The starting design was an antibody Fv modelled against a YlxR domain-containing protein from Mycoplasmatota, with both variable domains gathered around one target loop. Every structure and effect on binding described here was predicted by computation, not measured.

Target sequence: MKTETKRKCFISNEFYSTQELLRFNYNKKTNEIVLDLNNELKGRGAYFYPTQTNWNLIVKNKGLNRAFRTNVSRETYTKISEQLEELKCLK

Starting design: VH: QVQLVQSGAEVKKPGASVKVSCKAFGYDFDPGGMHWVRQAPGQGLEWVGWISPSDGDTNYAQKFQGRVTMTRDTSISTAYMELSRLRSDDTAVYYCARPHYLELKLHIEIYWGQGTMVTVSS VL: DIQMTQSPSSVSASVGDRVTIACRASQSLQFKFNWYQQRPGKAPQLLIYAKRKLTSGVPSRFSGSGSGTDFTLTINSLQPEDFATYYCQQTVSEPRTFGGGTKLEIK

Folding the sequences together gives this model.
């Protein structure tokens, strides 16, 4: 039987298996947000289904700011956008 | 710059236990988990388990459930893997491995210990 | 558990050759997939992560590709230092299973 844990995409509110999602990690001590590709970081997580539409909504609506209740710079959004493009992981 | 140094080789009889240590140098130990991977002579890599940093739980491959315990002591930057009720087919090199994320870039590195040979023979 | 089937188990090749190593997962993966190189008597080293991203210092003659359940590692223009055993690994779920390995030998 396959292991199947469902989590909500924080921007679309639709449910997916955890394997289909990307995790953002927020480190409260350093106030840093990074992609946690292998779910290996200690901080607070937010999960999204990696489509261009969902990422555009996250950027447009300051989705990371709301998910982590912190100020997130334009430079952080740009860096993450570049990383997502480098990975070619947006559907 | 990060170095993982494992305890030395061990020779054990069937039924005994072994505890392998893995000490980290040159970096903050606590933010991530430590993986353990073994390799029997002439064989491939086998994932044994890890301590998840996000929820603090241990996750072991099913075949080791009940025989392996993974712990850590952050005050001395050391992780441990204990395997009990040893059998001859537990003879392997045991590696610790630590992913490292460069927080300003999307670059993942994995630091490996040098390996610890555990030999189980009567 | 996600099973990882790697092929071939060994391959003989000459310096300068192009080699392709395949790995198939028992269920669809996204990009959480790694390749490792292991030289005799040494610990494994991460070669490729996230399916196609080369680890720092890895030559561009290495590349990763694939989707769904089928993934490949390609080595263009083999060099003497490339003769090693290669392993794939899925990092989607625990246990983070490895493929059985492909030994690349000099012809």
């Amino acid at each position: 039987m396959k292991t199947e844990t469902k989590r909500k995409c924080f921007i679309s509110n639709e449910f997916y298996s955890t394997q289909e999602l990307l995790r953002f990690n927020y480190n409260k001590k350093t106030n840093e947000i990074v992609l946690d590709l292998n779910n290996e970081l200690k901080g607070r997580g937010a999960y999204f289904y990696p489509t261009q539409t969902n990422w555009n909504l996250i950027v447009k609506n300051k989705g990371l700011n709301r998910a982590f209740r912190t100020n997130v710079s334009r430079e952080t959004y740009t860096k993450i956008s570049e990383q997502l493009e480098e990975l070619k992981c947006l559907k | 710059q990060v170095q993982l140094v494992q305890s030395g080789a061990e020779v054990k009889k069937p039924g005994a236990s072994v505890k392998v240590s893995c000490k980290a140098f040159g970096y903050d130990f606590d933010p991530g988990g430590m993986h353990w991977v073994r390799q029997a002579p002439g064989q491939g890599l086998e994932w044994v388990g890890w301590i998840s940093p996000s929820d603090g739980d241990t996750n072991y491959a099913q075949k080791f459930q009940g025989r392996v315990t993974m712990t850590r002591d952050t005050s001395i930057s050391t992780a441990y893997m204990e395997l009990s009720r040893l059998r001859s087919d537990d003879t392997a090199v045991y590696y610790c491995a630590r992913p490292h994320y460069l927080e300003l870039k999307l670059h993942i590195e994995i630091y490996w210990g040098q390996g610890t040979m555990v030999t189980v023979s009567s | 558990d996600i099973q990882m089937t790697q092929s071939p188990s060994s391959v003989s090749a000459s310096v300068g050759d192009r080699v392709t190593i395949a790995c198939r997962a028992s269920q669809s993966l996204q990009f959480k997939f790694n390749w490792y190189q292991q030289r005799p008597g040494k610990a494994p080293q991460l070669l490729i992560y996230a399916k196609r991203k080369l680890t720092s210092g890895v030559p561009s003659r290495f590349s990763g590709s694939g989707s769904g359940t089928d993934f490949t590692l390609t080595i263009n223009s083999l060099q003497p230092e490339d003769f090693a055993t290669y392993y794939c690994q899925q990092t989607v779920s625990e246990p983070r299973t490895f493929g059985g390995g492909t030994k690349l030998e000099i012809k």

Numbering is sequential along each chain. Antibody residues carry a VH or VL label, and unlabelled residues belong to the target.

In that loop, Glu40 took hydrogen bonds from VH His35 and VH Tyr101 and formed a salt bridge with VL Arg96. VH Leu106 and VH Ile108 lay against Leu37, while VL Phe31 covered Leu22 and Cys89. This design was the current lead as the rounds began.

Round 1 changed VL Ser93, which grazed Gln19, to Lys. Predicted binding was about the same, and the mutation was set aside. The longer side chain rested on Gln19, but the added contact apparently counted for little.

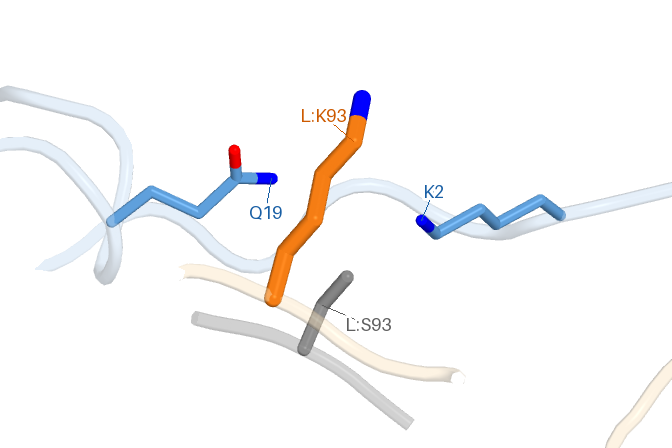
VL Ser93 to Lys near Lys2 and Gln19, with the old side chain gray, the new one orange and target residues blue. Only one of the repeated predictions is pictured each time, with dashes for its possible hydrogen bonds; only those that persist from model to model count as bonds in the text.

Round 2 combined VH Glu103 to Gln, VL Lys51 to Ala and VL Arg52 to Leu. VH Glu103 and VL Arg52 had sat near like charges, Glu32 and Lys88 respectively, while VL Lys51 had no stable contact. The variant underperformed in silico and was dropped. It could not be placed reliably on the target, so contacts could not explain why removing apparent repulsions went badly.

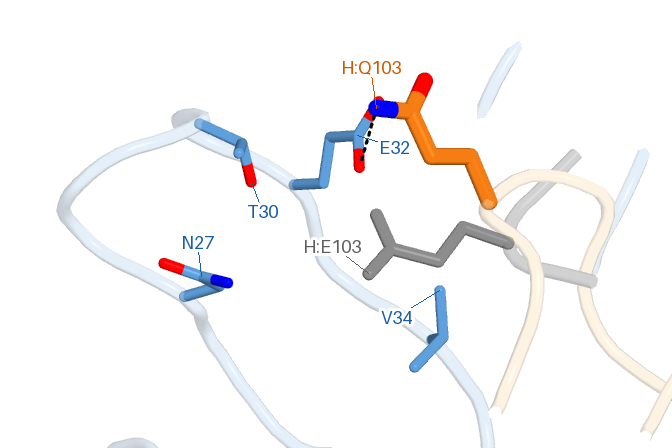
VH Glu103 to Gln, with Asn27, Thr30, Glu32 and Val34.

Round 3 mutated VH Asp30 to Glu, VH Leu104 to Glu and VL Lys53 to His. The old residues had, respectively, formed a salt bridge with Lys42, brushed Lys79 and formed a salt bridge with Glu86. The set was predicted to be neutral and was not kept. Both bridges disappeared, but VH Asp57 now paired with Lys42, perhaps compensating.

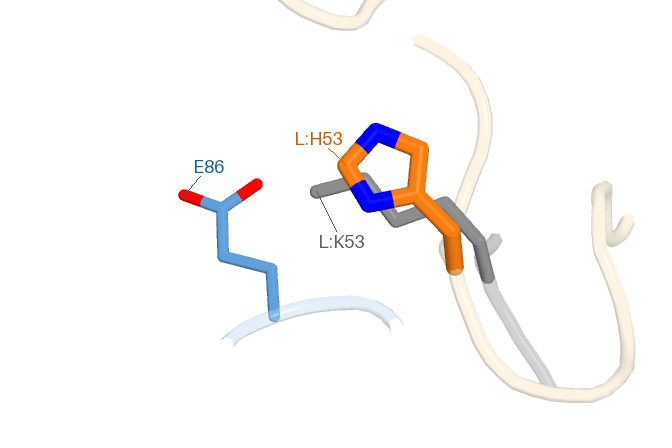
VL Lys53 to His beside Glu86.

In round 4, VL Gln27, which had no steady partner, was changed to Asp. Modelled binding held level, and the current lead stayed. The aspartate only skimmed Gln19, probably too lightly to matter.

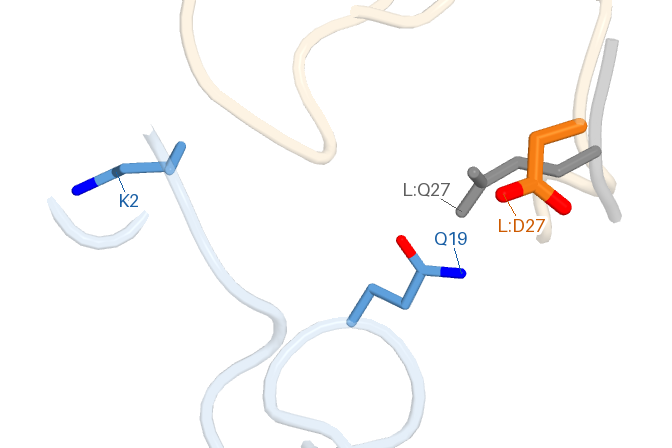
VL Gln27 to Asp, with Lys2 and Gln19.

Round 5 brought together VH Asp30 to Ser, VH Gly33 to Asn and VL Ser93 to Tyr. The first position had paired with Lys42, and the others had lightly touched Glu40 and Gln19. No clear change was predicted, and none was retained. The asparagine packed against Glu40 and the tyrosine against Gln19, gains possibly cancelled by loss of the salt bridge and of packing by VH Trp50 and VH Pro53.

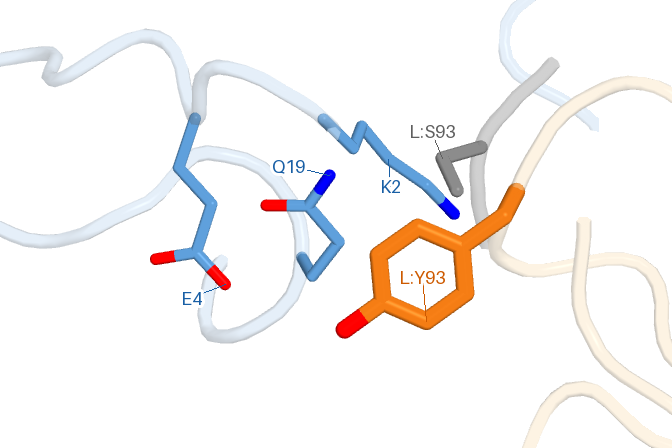
VL Ser93 to Tyr, with Lys2, Glu4 and Gln19.

Round 6 changed VH Trp50 to Phe, VH Lys105 to Gln and VL Phe31 to Leu. The tryptophan had lain against Glu40, the lysine had grazed Gln83, and the phenylalanine had covered Leu22 and Cys89. These mutations were expected to hurt and were discarded. No dependable binding arrangement emerged. Shrinking two aromatic side chains may have cost packing, but no single mutation could be blamed.

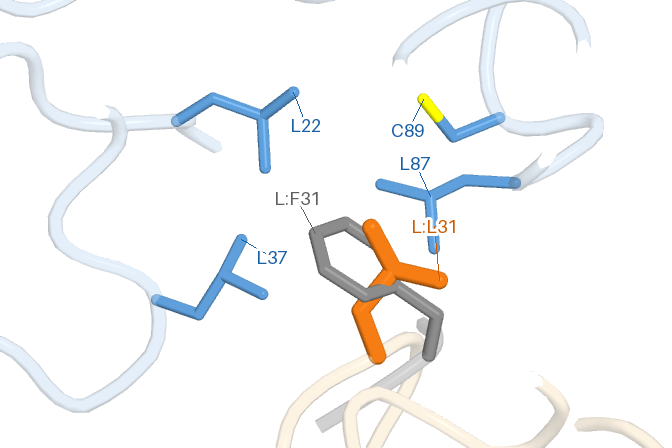
VL Phe31 to Leu among Leu22, Leu37, Leu87 and Cys89.

Round 7 paired VH Pro99 to Lys with VH Leu104 to Glu. The proline had rested on Glu40, and the leucine had just reached Lys79. The pair underperformed by a wide margin in silico and was rejected, with its position on the target unresolved. Because the same glutamate had been tolerated within round 3, suspicion fell on replacing the proline, whose ring may help shape CDR-H3.

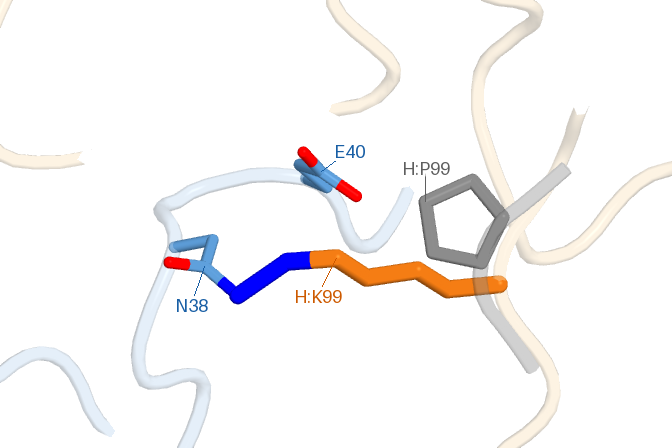
VH Pro99 to Lys beside Asn38 and Glu40.

Round 8 changed only VH Glu103, the neighbor of Glu32, to Pro. This design outperformed the starting one in silico and became the current lead. The proline packed against Val34 and its backbone hydrogen-bonded to Gln83, while VH Tyr101 gained a bond to the Leu35 backbone. VL Lys32 lost its bond to Leu21. Relief of charge repulsion may have contributed, but glutamine had also removed that charge in round 2, albeit alongside other mutations, so proline's rigidity and nonpolar ring plausibly mattered too.

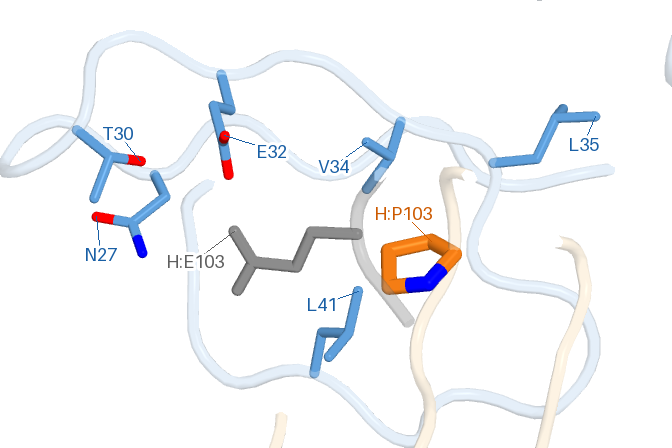
VH Glu103 to Pro, with Glu32, Val34, Leu35 and Leu41.

Round 9 introduced VL Lys32 to Gln, VL Thr91 to Val and VL Ser93 to Val. In the current lead, the lysine only brushed Leu21, Leu22, Leu37 and Asn38, the threonine hydrogen-bonded to Asn38, and the serine lay against Gln19. The trio was expected to help greatly, and all three were carried forward.

VL Gln32 hydrogen-bonded to the Leu37 backbone, the VL Val91 backbone bonded to Asn39, and VL Val93 covered Thr18 and Gln19. VH Asp57 also gained a salt bridge with Lys42. A neutral amide probably suited the leucine-rich surroundings better than a charge, which is costly to shield from water, although the three contributions could not be separated.

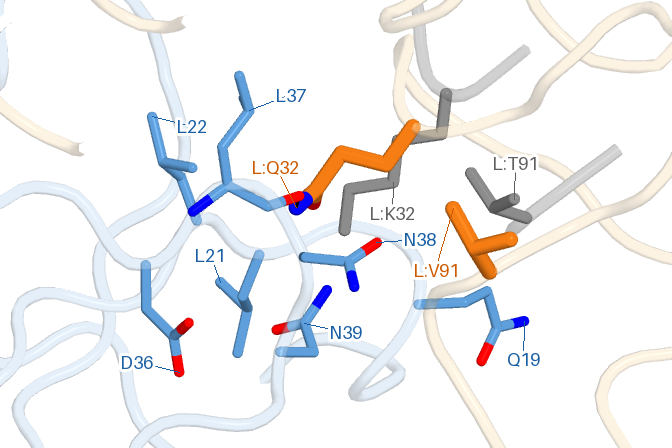
VL Lys32 to Gln and VL Thr91 to Val, with Leu21, Leu22, Leu37, Asn38 and Asn39.

Round 10 joined VH Gly33 to Leu with VL Gln30 to Ile. The glycine backbone had hydrogen-bonded to Glu40, and the glutamine had bonded to the Glu20 backbone while touching Glu20 and Pro50. In silico, the pair outperformed the current lead and replaced it. The leucine packed against Glu40 and Lys42, and the isoleucine spread across Glu20, Leu21, Leu22 and Pro50. Broader nonpolar contact seemingly outweighed the lost hydrogen bonds, though neither mutation was tested alone.

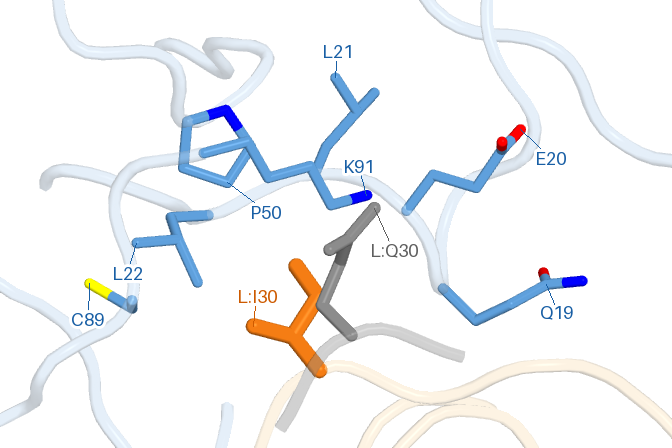
VL Gln30 to Ile, with Glu20, Leu21, Leu22 and Pro50.

Round 11 took VH Ser54, which made no lasting contact, to Glu. Predicted binding was essentially unchanged, so serine stayed. The glutamate found no partner either, the likely reason it made no difference.

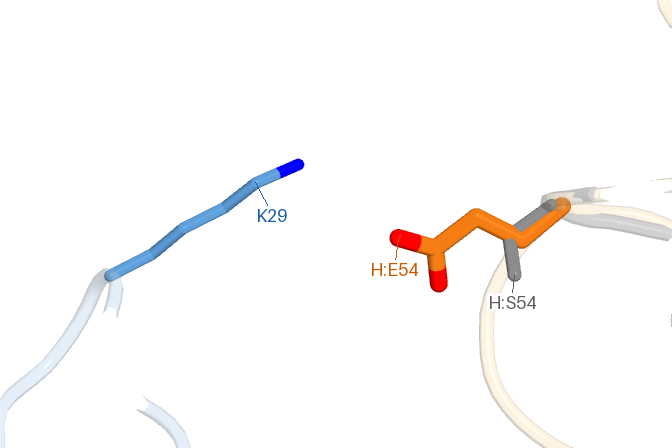
VH Ser54 to Glu, shown with Lys29.

Round 12 tried VL Phe31 to Ile and VL Phe33 to Leu. The first ring had touched Leu22, Leu37, Leu87 and Cys89, while the second had no regular contact. The variant roughly matched the current lead in silico and was not adopted. Isoleucine lost Leu37 but held the rest, suggesting that this patch could accept a branched hydrophobic side chain.

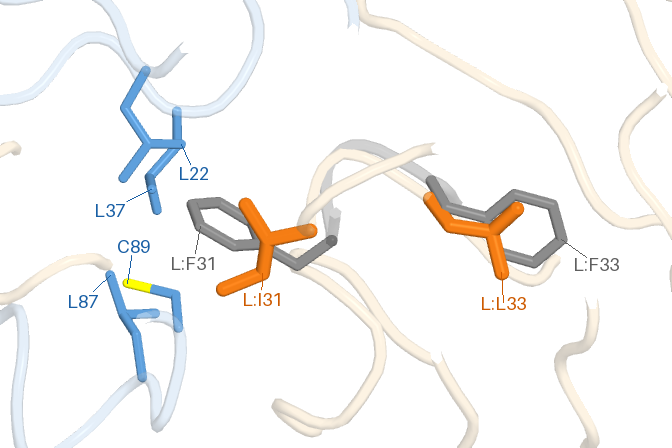
VL Phe31 to Ile and VL Phe33 to Leu, with Leu22, Leu37, Leu87 and Cys89.

Round 13 changed VH Tyr101 to Gln. The tyrosine had hydrogen-bonded to the Leu35 backbone and nestled among Leu35, Leu37 and Leu41. The mutation was expected to hurt, and tyrosine remained. Glutamine bonded to the backbones of both Leu35 and Leu37 but packed only against Leu37, and nearby VH Pro103 lost hold of Val34 and Gln83. An extra hydrogen bond apparently could not replace a ring that filled space and may have braced the loop.

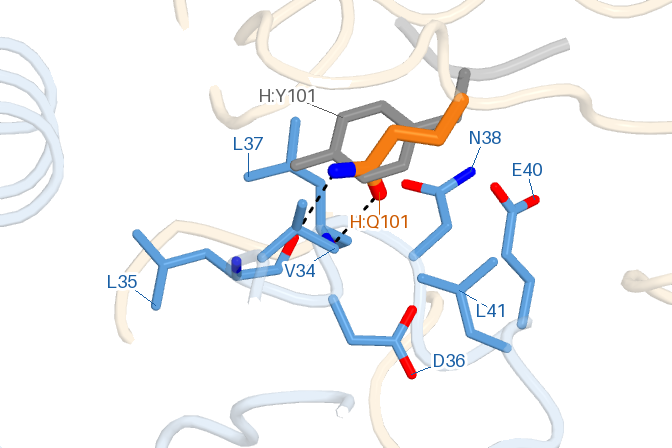
VH Tyr101 to Gln, with Val34, Leu35, Leu37 and Leu41.

Round 14 mutated VH Asp30, by then without a steady contact, to Thr. The computed effect was neutral, and the current lead stood. Threonine was also unengaged, consistent with Lys42 having found its partner in VH Asp57.

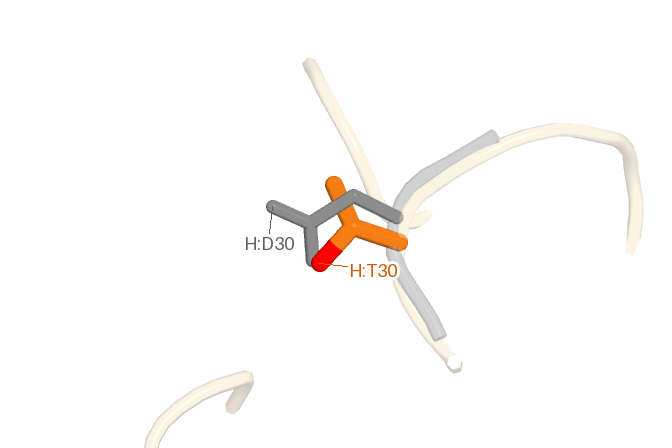
VH Asp30 to Thr, with no target residue close enough to draw.

In round 15, VL Val92, which rested on Gln19, was changed to Ala. This was expected neither to help nor to hurt, and valine was kept. Alanine still reached Gln19 and added a backbone hydrogen bond to Asn39, so the larger side chain seemed dispensable.

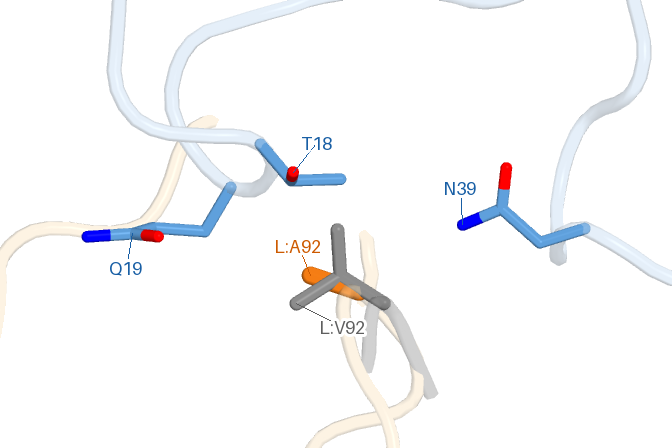
VL Val92 to Ala, with Thr18, Gln19 and Asn39.

Round 16 combined VH Tyr101 to Gln, VH Leu104 to Thr and VL Arg52 to Leu. The tyrosine had occupied its leucine cluster, the VH Leu104 backbone had bonded to Lys79 and Gln83, and the arginine had lain against Lys88 despite their like charges. The combination underperformed in silico and was dropped. Glutamine again lost packing with Leu35 and Leu41, threonine kept only the Lys79 bond, and the new leucine merely skimmed Glu86 and Leu87. Given round 13, losing the tyrosine was probably enough to explain the result.

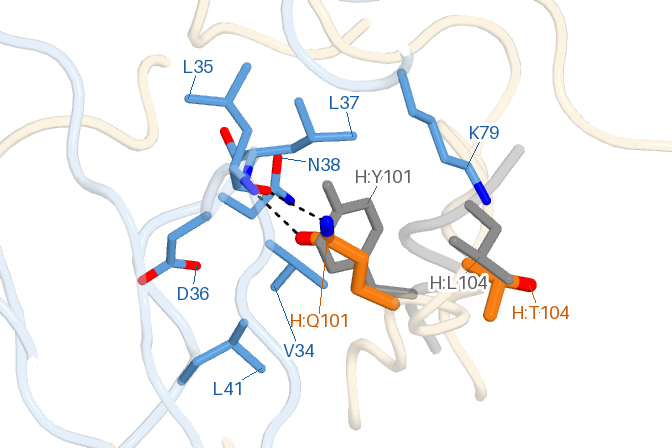
VH Tyr101 to Gln and VH Leu104 to Thr, with Leu35, Leu37, Leu41 and Lys79.

The best design overall came from round 10 and far outperformed the start in silico. It carried VH Gly33 to Leu, VH Glu103 to Pro, VL Gln30 to Ile, VL Lys32 to Gln, VL Thr91 to Val and VL Ser93 to Val.

Final design: VH: QVQLVQSGAEVKKPGASVKVSCKAFGYDFDPGLMHWVRQAPGQGLEWVGWISPSDGDTNYAQKFQGRVTMTRDTSISTAYMELSRLRSDDTAVYYCARPHYLPLKLHIEIYWGQGTMVTVSS VL: DIQMTQSPSSVSASVGDRVTIACRASQSLIFQFNWYQQRPGKAPQLLIYAKRKLTSGVPSRFSGSGSGTDFTLTINSLQPEDFATYYCQQVVVEPRTFGGGTKLEIK

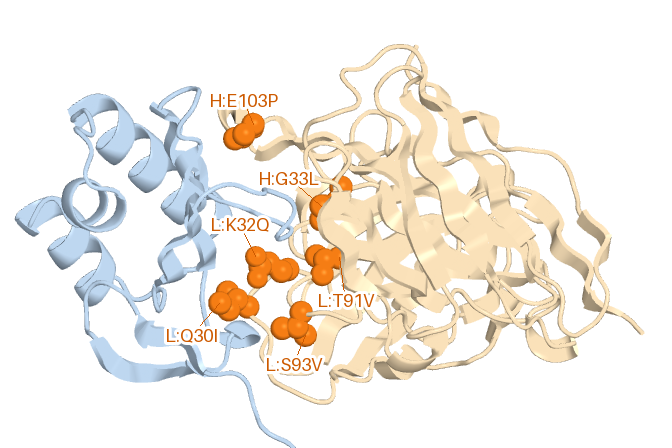
The final complex, with the target pale blue, the binder pale orange and side chains that differ from the start as orange spheres.

For this target, the predictions favored hydrophobic cover around a polar anchor. Glu40 was held by VH His35 and VL Arg96, with VH Pro99 and VH Leu33 packed alongside and acidic VH Asp57 meeting Lys42. The surface around Val34, Leu35 and Leu37 suited an aromatic ring at VH 101, proline at VH 103 and aliphatic side chains at VH 106 and VH 108. In VL, the favored combinations placed hydrophobic residues at 30 and 31 over Leu22, a neutral hydrogen-bonding side chain at 32, and valines at 91 and 93.

The predictions argued against trading VH Tyr101 for a smaller polar residue and, less directly, against replacing VH Pro99 with lysine. They gave little reason to add charges at the rim, or to assume that an extra hydrogen bond would repay lost packing.